Side-chain substitutions in a minibinder against a GAF domain-containing protein

The starting design is an 80-residue minibinder with two helices. Helix 1 lies across strands and loops of the target, a GAF domain-containing protein, and supplies most of the interface, while helix 2 adds a smaller patch. All structures and binding outcomes here are computer predictions, not measurements.

Target sequence: MSKNKYEEVLMKIEKTLKEEKNAWKKLERVCELLREIPHYQWVGFYLVRGEELVLGPFSGEPTEHVRIPFGLGVCGRAAKEKRILVVQDVSKESNYLACSPKVKSEIVLPVFKEGEIIGELDIDSHYLSPFSDEDVSFLEVVAREVSDILYSIWRELHGWGKTSNL

Starting design: QSSSSSEEAEEAFQKFMDAMFDEYLDRMEALFKLQKKVKKQPGGSESSKKDKAKAEQMEQDLEALFEQMQEERREFAESQ

A model of the two together, with the target as the first chain:
Amino acid sequence: MSKNKYEEVLMKIEKTLKEEKNAWKKLERVCELLREIPHYQWVGFYLVRGEELVLGPFSGEPTEHVRIPFGLGVCGRAAKEKRILVVQDVSKESNYLACSPKVKSEIVLPVFKEGEIIGELDIDSHYLSPFSDEDVSFLEVVAREVSDILYSIWRELHGWGKTSNL
Amino acid sequence: QSSSSSEEAEEAFQKFMDAMFDEYLDRMEALFKLQKKVKKQPGGSESSKKDKAKAEQMEQDLEALFEQMQEERREFAESQ
Repeated sequence: MSKNKYEEVLMKIEKTLKEEKNAWKKLERVCELLREIPHYQWVGFYLVRGEELVLGPFSGEPTEHVRIPFGLGVCGRAAKEKRILVVQDVSKESNYLACSPKVKSEIVLPVFKEGEIIGELDIDSHYLSPFSDEDVSFLEVVAREVSDILYSIWRELHGWGKTSNL
Repeated sequence: QSSSSSEEAEEAFQKFMDAMFDEYLDRMEALFKLQKKVKKQPGGSESSKKDKAKAEQMEQDLEALFEQMQEERREFAESQ
């Protein structure tokens, strides 16, 4: 993957974050822009709600995994372990939630706000071993840049009473 | 008058919003199951056309529900 492609996508993401006003639409467009990278075939955000992940903004084919308990699949494991999981070949993964027979690999990045996990960036690929160190570094930047926006959506799901002293 | 009364209103509102969001998730799951069914059907069949129309209506209803949820939060915030 050309270094220019990651830079181009990042610039488009940063422009969208400044221009779009609606938090949900911002993240939908982030997912669409990330799919301009050829080996990112499905891109979505999940939000933490109690001990499960609920599907937020995404781009790609519909998925049945609208709710994912912590510990289940790559997404649920990443949430439970609170770390990036890079699965270069899902056929070798005993704890995998099959979305589509086309999916061969998955990367999940937890997103944090003030030390608490609030959601995840999840990317499926149709290629084996597609995620390089460059992908990880790039996606870590993206996850950091969207964290406040994902947090605003997270707050809407949880209401102001849980996050406010007022 | 008291902060306790304001806390009760916030808790009641949060329970209302949780229920709306659970309904939203249930509808999203149903929509995605129908869309997958349509994708497996022979193109142009009478069943496929009916299921496509239903999925389109469900998409519109889902968007409307999401917009309603955002409006409910805005109205509650303004009332506090």

Along helix 1, the binder's D22 and D26 pair with the target's arginines, D22 with R49 and R67 and D26 with R67. The binder's F21, L25, M28 and F32 cover a stretch that includes the target's V54, F58 and V66. On helix 2, the binder's F66 rests against the target's W24, and its R73 reaches the target's E156 and W160. Each trial makes substitutions in the binder and is compared with the parent sequence, the best design so far.

1. Would ordering Q35N, K39P and Q70S together give a better predicted binder? In the parent sequence, Q35 rests on the target's P62, K39 forms a salt bridge with its E61, and Q70 grazes its N22. No, the prediction is a worse binder, and the parent sequence stays. N35 still meets P62, but P39 and S70 have no lasting contact, and the binder shifts on the target. Proline removes the salt bridge and tends to disrupt helices, so it is a plausible culprit, though the trial does not isolate it.

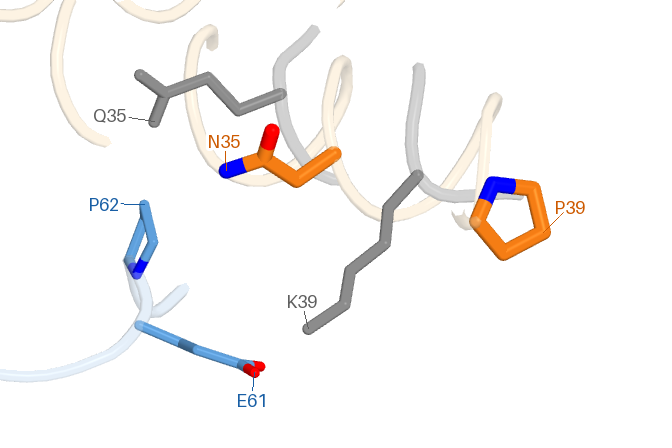
Q35N and K39P near the target's E61 and P62, with old side chains in gray, new ones in orange and target residues in blue. The close-ups each come from a single predicted structure, whose polar contacts are dashed; the text follows the consensus of the predictions, so the two can differ.

2. Does K36L strengthen the binder's modelled hold? K36 lies against the target's E64, forms a salt bridge with it and hydrogen-bonds to the backbone of the target's C99. Yes, predicted binding strengthens, and K36L is carried forward. Leucine gives up the polar bonds and settles against the target's P62 and E64. Covering this loop with a nonpolar, helix-friendly side chain is probably worth more than an ion pair that must compete with water.

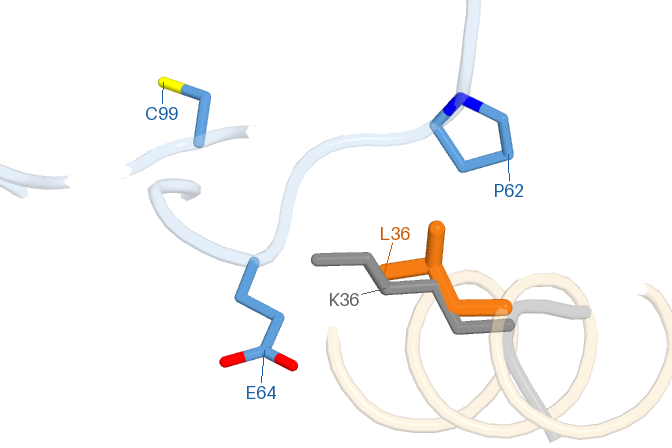
K36L with the target's P62, E64 and C99.

3. Can M28F be ordered without worrying about losing predicted binding? M28 sits against the target's V66. No, predicted binding drops sharply, and methionine stays. The model cannot place this variant on the target with confidence, so there are no new contacts to read. Both side chains are hydrophobic, which suggests a problem of shape: a rigid ring may not fit where a flexible chain does.

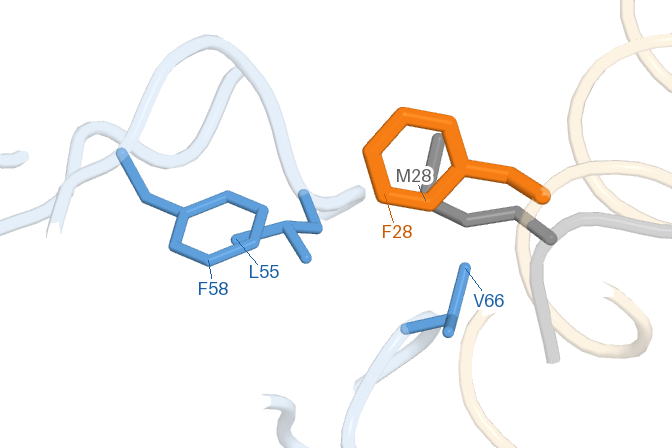
M28F with the target's L55, F58 and V66.

4. Is any binding benefit expected from L25I with F32M? L25 touches the target's V54, V66 and R67, while F32 covers its F58, P62, T63 and V66. Yes, there is a predicted benefit, and both join the parent sequence. I25 meets the target's R49, V54 and R67, and M32 keeps the same partners as the ring it replaces. The binder's E29 gains a salt bridge to R67 as D22 loses its own, and the binder's F66 reaches the target's L157. The reshaped hydrophobic face may seat the helix better, but neither substitution can be credited alone.

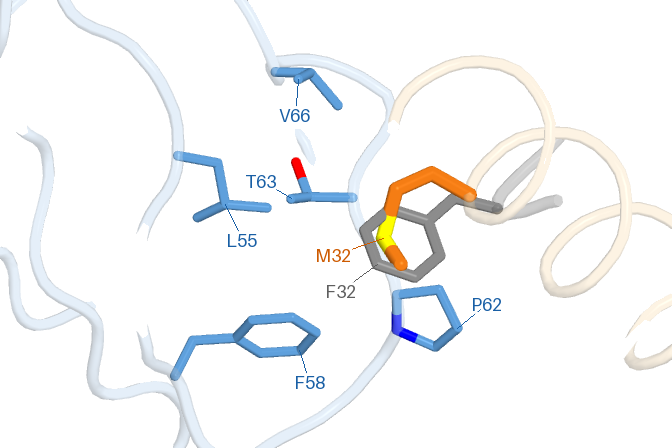
F32M with the target's L55, F58, P62, T63 and V66.

5. Is the variant with D18V, D26S and E29K predicted to hold the target more tightly? The backbone of D18 hydrogen-bonds to the target's R49, D26 and E29 form salt bridges with its R67, and E29 also touches its V66. Seemingly not; the predicted grip is far looser, and none is kept. No reliable bound arrangement emerges. Stripping the acids from around R67 and putting a positive lysine beside it likely turns attraction into repulsion, although D18V may contribute too.

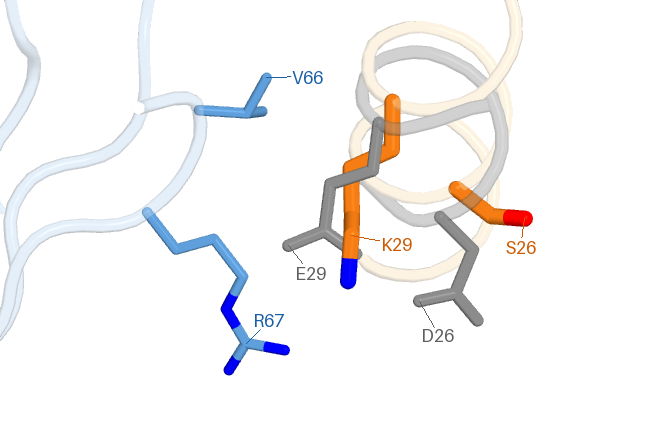
E29K and D26S with the target's V66 and R67.

6. Would a variant with Q14K, F66Y and R73H be predicted to bind better or worse than the parent sequence? Q14 skims the target's H158 to G161, and F66 contacts its W24 and L157. R73 lies on the target's E156 and G159 and hydrogen-bonds to the backbone of its R155 and E156. Better, by prediction, and all three are carried forward. Y66 keeps the ring contacts and adds a hydrogen bond to E156. H73 stays against E156 and G159 and still bonds to the R155 backbone, while K14 only brushes H158. The tyrosine hydroxyl is an appealing explanation, but its share of the gain is unknown.

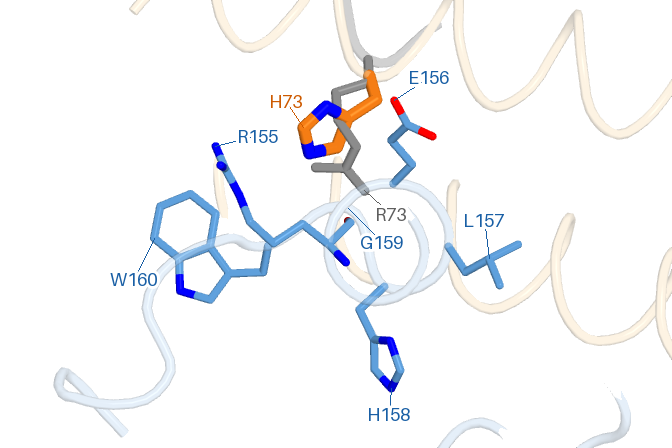
R73H with the target's R155 through W160.

7. Would ordering E10D with F21L give a better predicted binder? E10 has no persistent contact here, and F21 lies against the target's R49, V54 and L157. No, the model gives an equivalent binder, so the parent sequence stands. D10 also stays clear of the target, and L21 keeps R49 and L157 but not V54. A smaller hydrophobic side chain appears adequate at position 21.

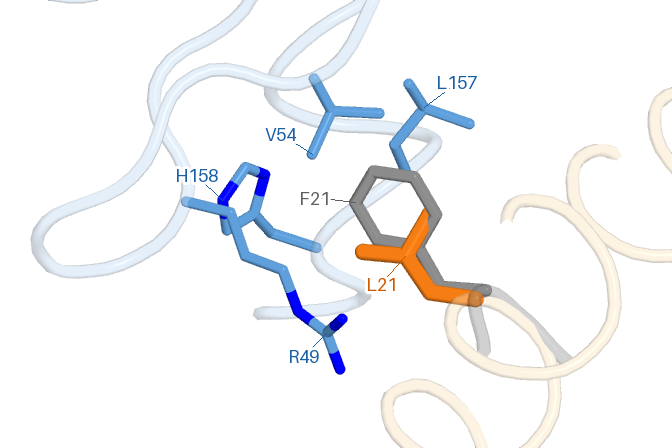
F21L with the target's R49, V54, L157 and H158.

8. Do D18S and Y24L strengthen the modelled hold? D18 bonds through its backbone to the target's R49, and the binder's Y24 leans on the target's W24. Yes, binding is predicted to strengthen, and both are kept. S18 retains the backbone bond and adds a side-chain hydrogen bond to R49, while L24 leaves W24 and only grazes the target's L157. The binder's E29 also lies more closely against the target's R67. The small hydroxyl may suit R49 well, though removing the bulky tyrosine could matter as much.

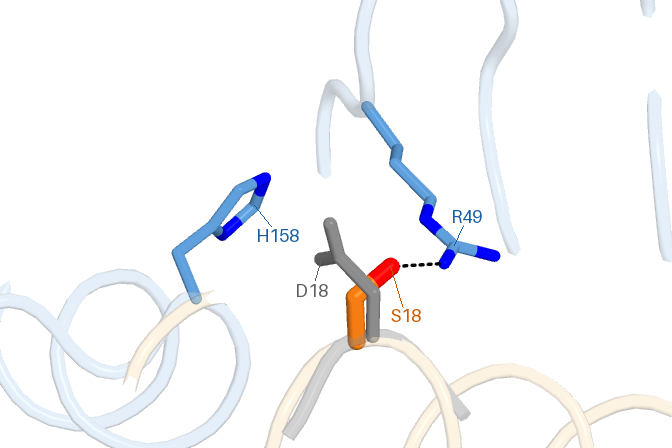
D18S with the target's R49 and H158.

9. Can M17N and I25L be ordered without risking predicted binding? M17 rests on the target's G159, and I25 on its R49, V54 and R67. No, predicted binding falls steeply, and neither is kept. N17 hydrogen-bonds to the backbone of the target's L157 in place of covering G159, and L25 loses R49. The binder's K14 also loses touch with the target's W160. Leucine served at position 25 in the starting design, so the lost nonpolar cover at 17 may be much of the cost, but the two effects cannot be separated.

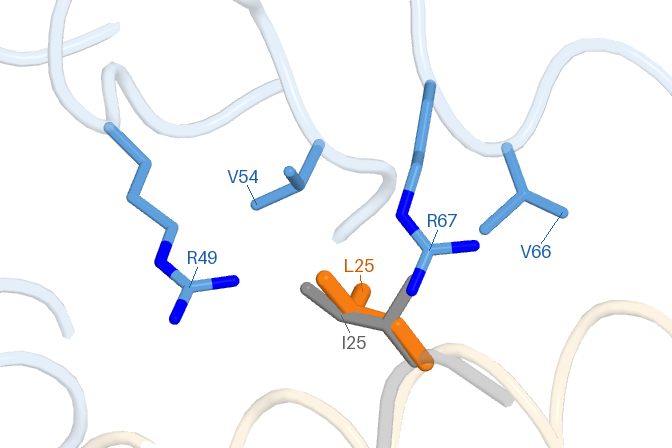
I25L with the target's R49, V54, V66 and R67.

10. Is any binding benefit expected from F21M with E29A? F21 here touches the target's R49 and L157, and E29 lies against its V66 and R67, forming a salt bridge with the arginine. None; the pair is a predicted liability and is dropped. M21 keeps both partners and also reaches the target's V54, whereas A29 retains only V66. Since position 21 seems to tolerate leucine, losing the acid beside R67 is the likelier cause.

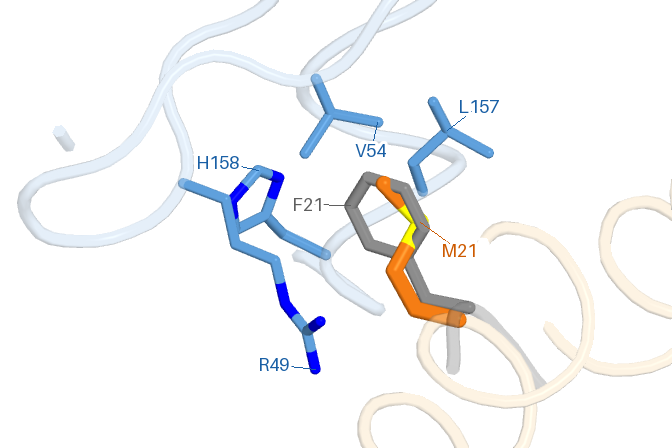
F21M with the target's R49, V54, L157 and H158.

11. Is the variant with F13H and H73R predicted to hold on more tightly? F13 touches the target's G159, while H73 lies on its E156 and G159 and bonds to the backbone of its W160. Seemingly not; the predicted grip stays similar, and the parent sequence is unchanged. H13 adds contact with W160 and a bond to its backbone. R73 spreads over E156, G159, W160 and the target's R155, bonding to the R155 backbone but bringing like charges together. That repulsion may offset the added contacts.

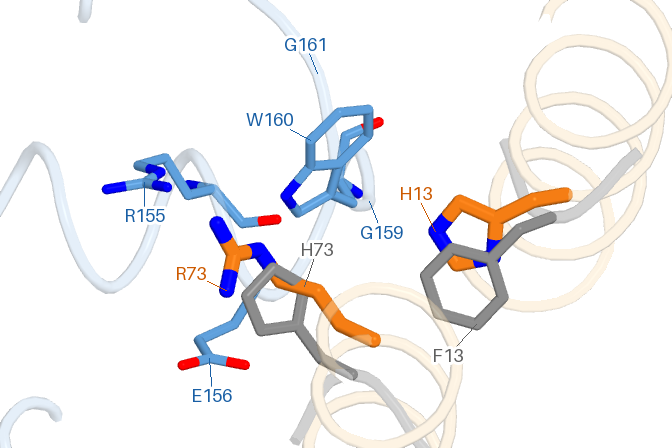
H73R and F13H with the target's R155, E156, G159, W160 and G161.

12. Would the I25D variant be expected to bind better or worse than the parent sequence? I25 nestles among the target's R49, V54 and R67. Far worse, the model predicts, and isoleucine stays. The variant finds no dependable placement. An acid between arginines may look attractive, but this site probably needs a nonpolar group against V54 and the arginines' hydrocarbon stems. Aspartate is also costly to bury and a poor helix former.

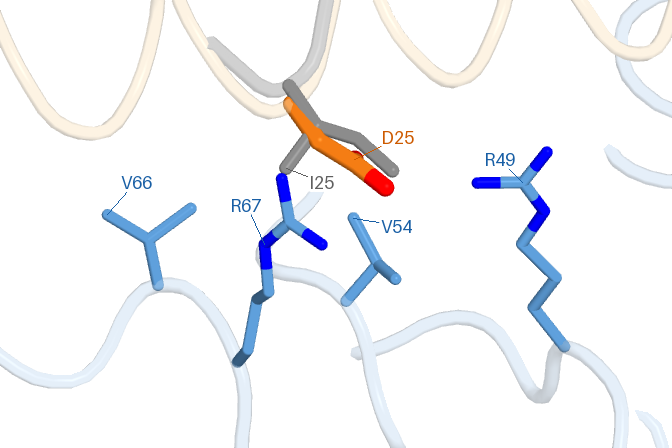
I25D, laid onto the parent sequence's pose, with the target's R49, V54, V66 and R67.

13. Would ordering F13H, K39M and A77V give a better predicted binder? F13 rests on the target's G159, K39 lies along its E61 and P62 with a salt bridge to E61, and A77 makes no regular contact. Yes, a better binder is expected, and all three are carried forward. H13 keeps G159, M39 keeps E61 and P62 without the charge, and V77 brushes the target's G161 and K162. The binder's E10 now hydrogen-bonds to the backbone of the target's G161 and T163. Those bonds may help, as may nonpolar cover near P62, echoing K36L, but no single substitution is shown to be responsible.

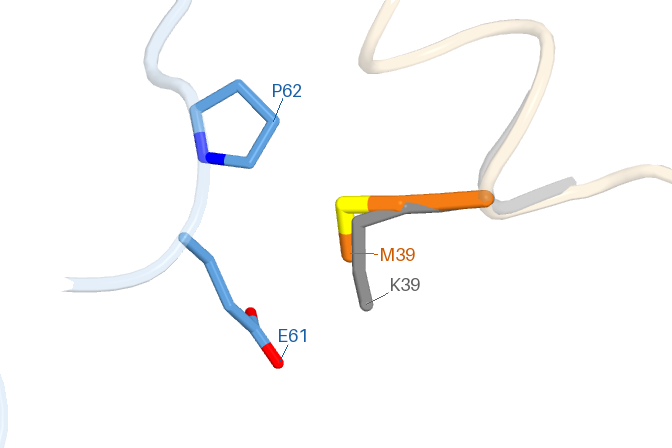
K39M with the target's E61 and P62.

14. Do E10P, D22Q and Q80L strengthen the modelled hold? E10 hydrogen-bonds to the target's G161, T163 and S164, D22 forms a salt bridge with its R49, and Q80 bonds to the backbone of its K162. No, predicted binding weakens, and the parent sequence stays. P10 only skims T163, Q22 keeps an uncharged hydrogen bond to R49, and L80 loses contact. The salt bridge from the binder's D26 to the target's R67 also goes. The accumulated loss of polar contacts probably explains the decline.

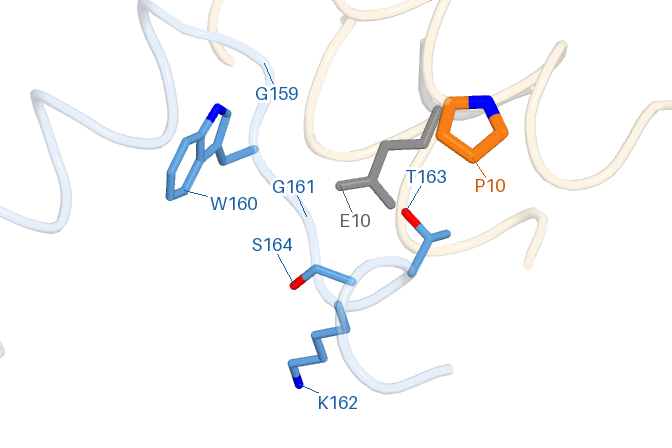
E10P with the target's G159 through S164.

15. Can S48N be ordered without worrying about losing predicted binding? S48, on helix 2, makes no sustained contact with the target. Yes, predicted binding holds steady, though without a gain the substitution is not kept. N48 is also clear of the target, so this swap of small polar residues presumably leaves the interface undisturbed.

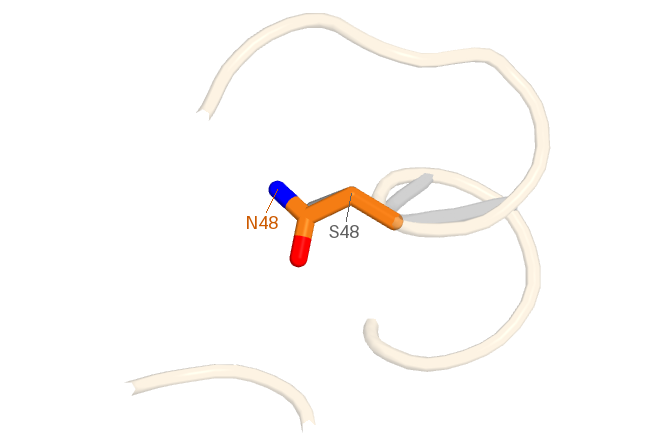
S48N, with no target residue near enough to draw.

16. Is any binding benefit expected from M17V with F21E? M17 covers the target's G159, and F21 lies against its R49, V54 and L157. None; the pair is a severe predicted liability and is dropped. V17 only grazes L157 and G159. E21 keeps L157 and gains a salt bridge to R49 and a bond to the backbone of the target's H158, but loses V54. The binder's E10 loses its bonds to the target's G161 and T163. The new polar bonds apparently cannot repay the lost hydrophobic cover, though either substitution could dominate.

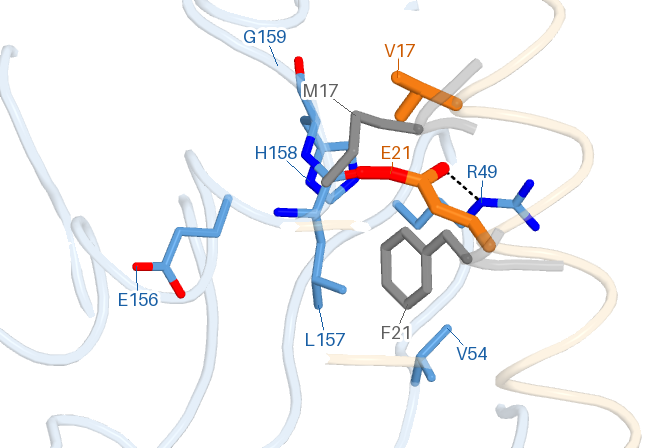
F21E and M17V with the target's R49, V54 and E156 through G159.

The best design overall comes from trial 13 and is predicted to bind far better than the start, with a confidently modelled interface. It carries F13H, Q14K, D18S, Y24L, L25I, F32M, K36L, K39M, F66Y, R73H and A77V.

Final design: QSSSSSEEAEEAHKKFMSAMFDELIDRMEALMKLQLKVMKQPGGSESSKKDKAKAEQMEQDLEALYEQMQEEHREFVESQ

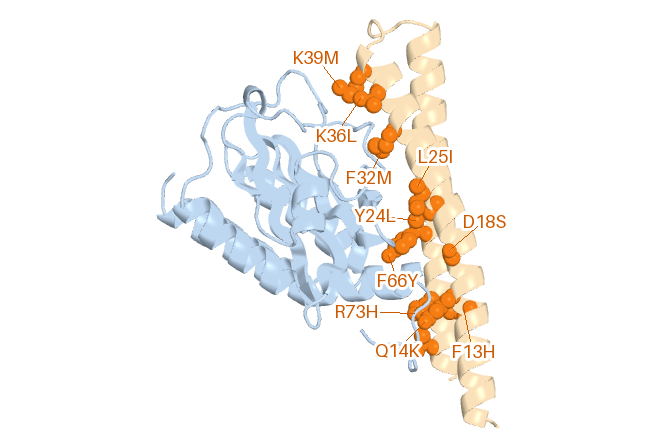
The final complex, with the target in pale blue, the binder in pale orange and side chains that differ from the start as orange spheres.

The predictions favor a binder whose helix 1 presents a well-fitted nonpolar stripe: methionine at 17 over the target's G159, a hydrophobic residue at 21 by its L157, isoleucine at 25 by its V54, methionines at 28 and 32 by its V66, and leucine at 36 and methionine at 39 by its P62. Alongside that stripe, they favor serine at 18 and acids at 22, 26 and 29 facing the target's R49 and R67. The binder's Y66 and H73 hold the patch around the target's E156, and its E10 bonds to the target's G161, T163 and S164. Many of these preferences come from grouped substitutions and remain inferences.

The clearest things to avoid are aspartate at 25 and phenylalanine at 28, each of which alone sharply lowers predicted binding. With less certainty, the predictions also disfavor an acid at 21, shorter side chains at 17, proline in helix 1 and loss of the acids facing the target's R67.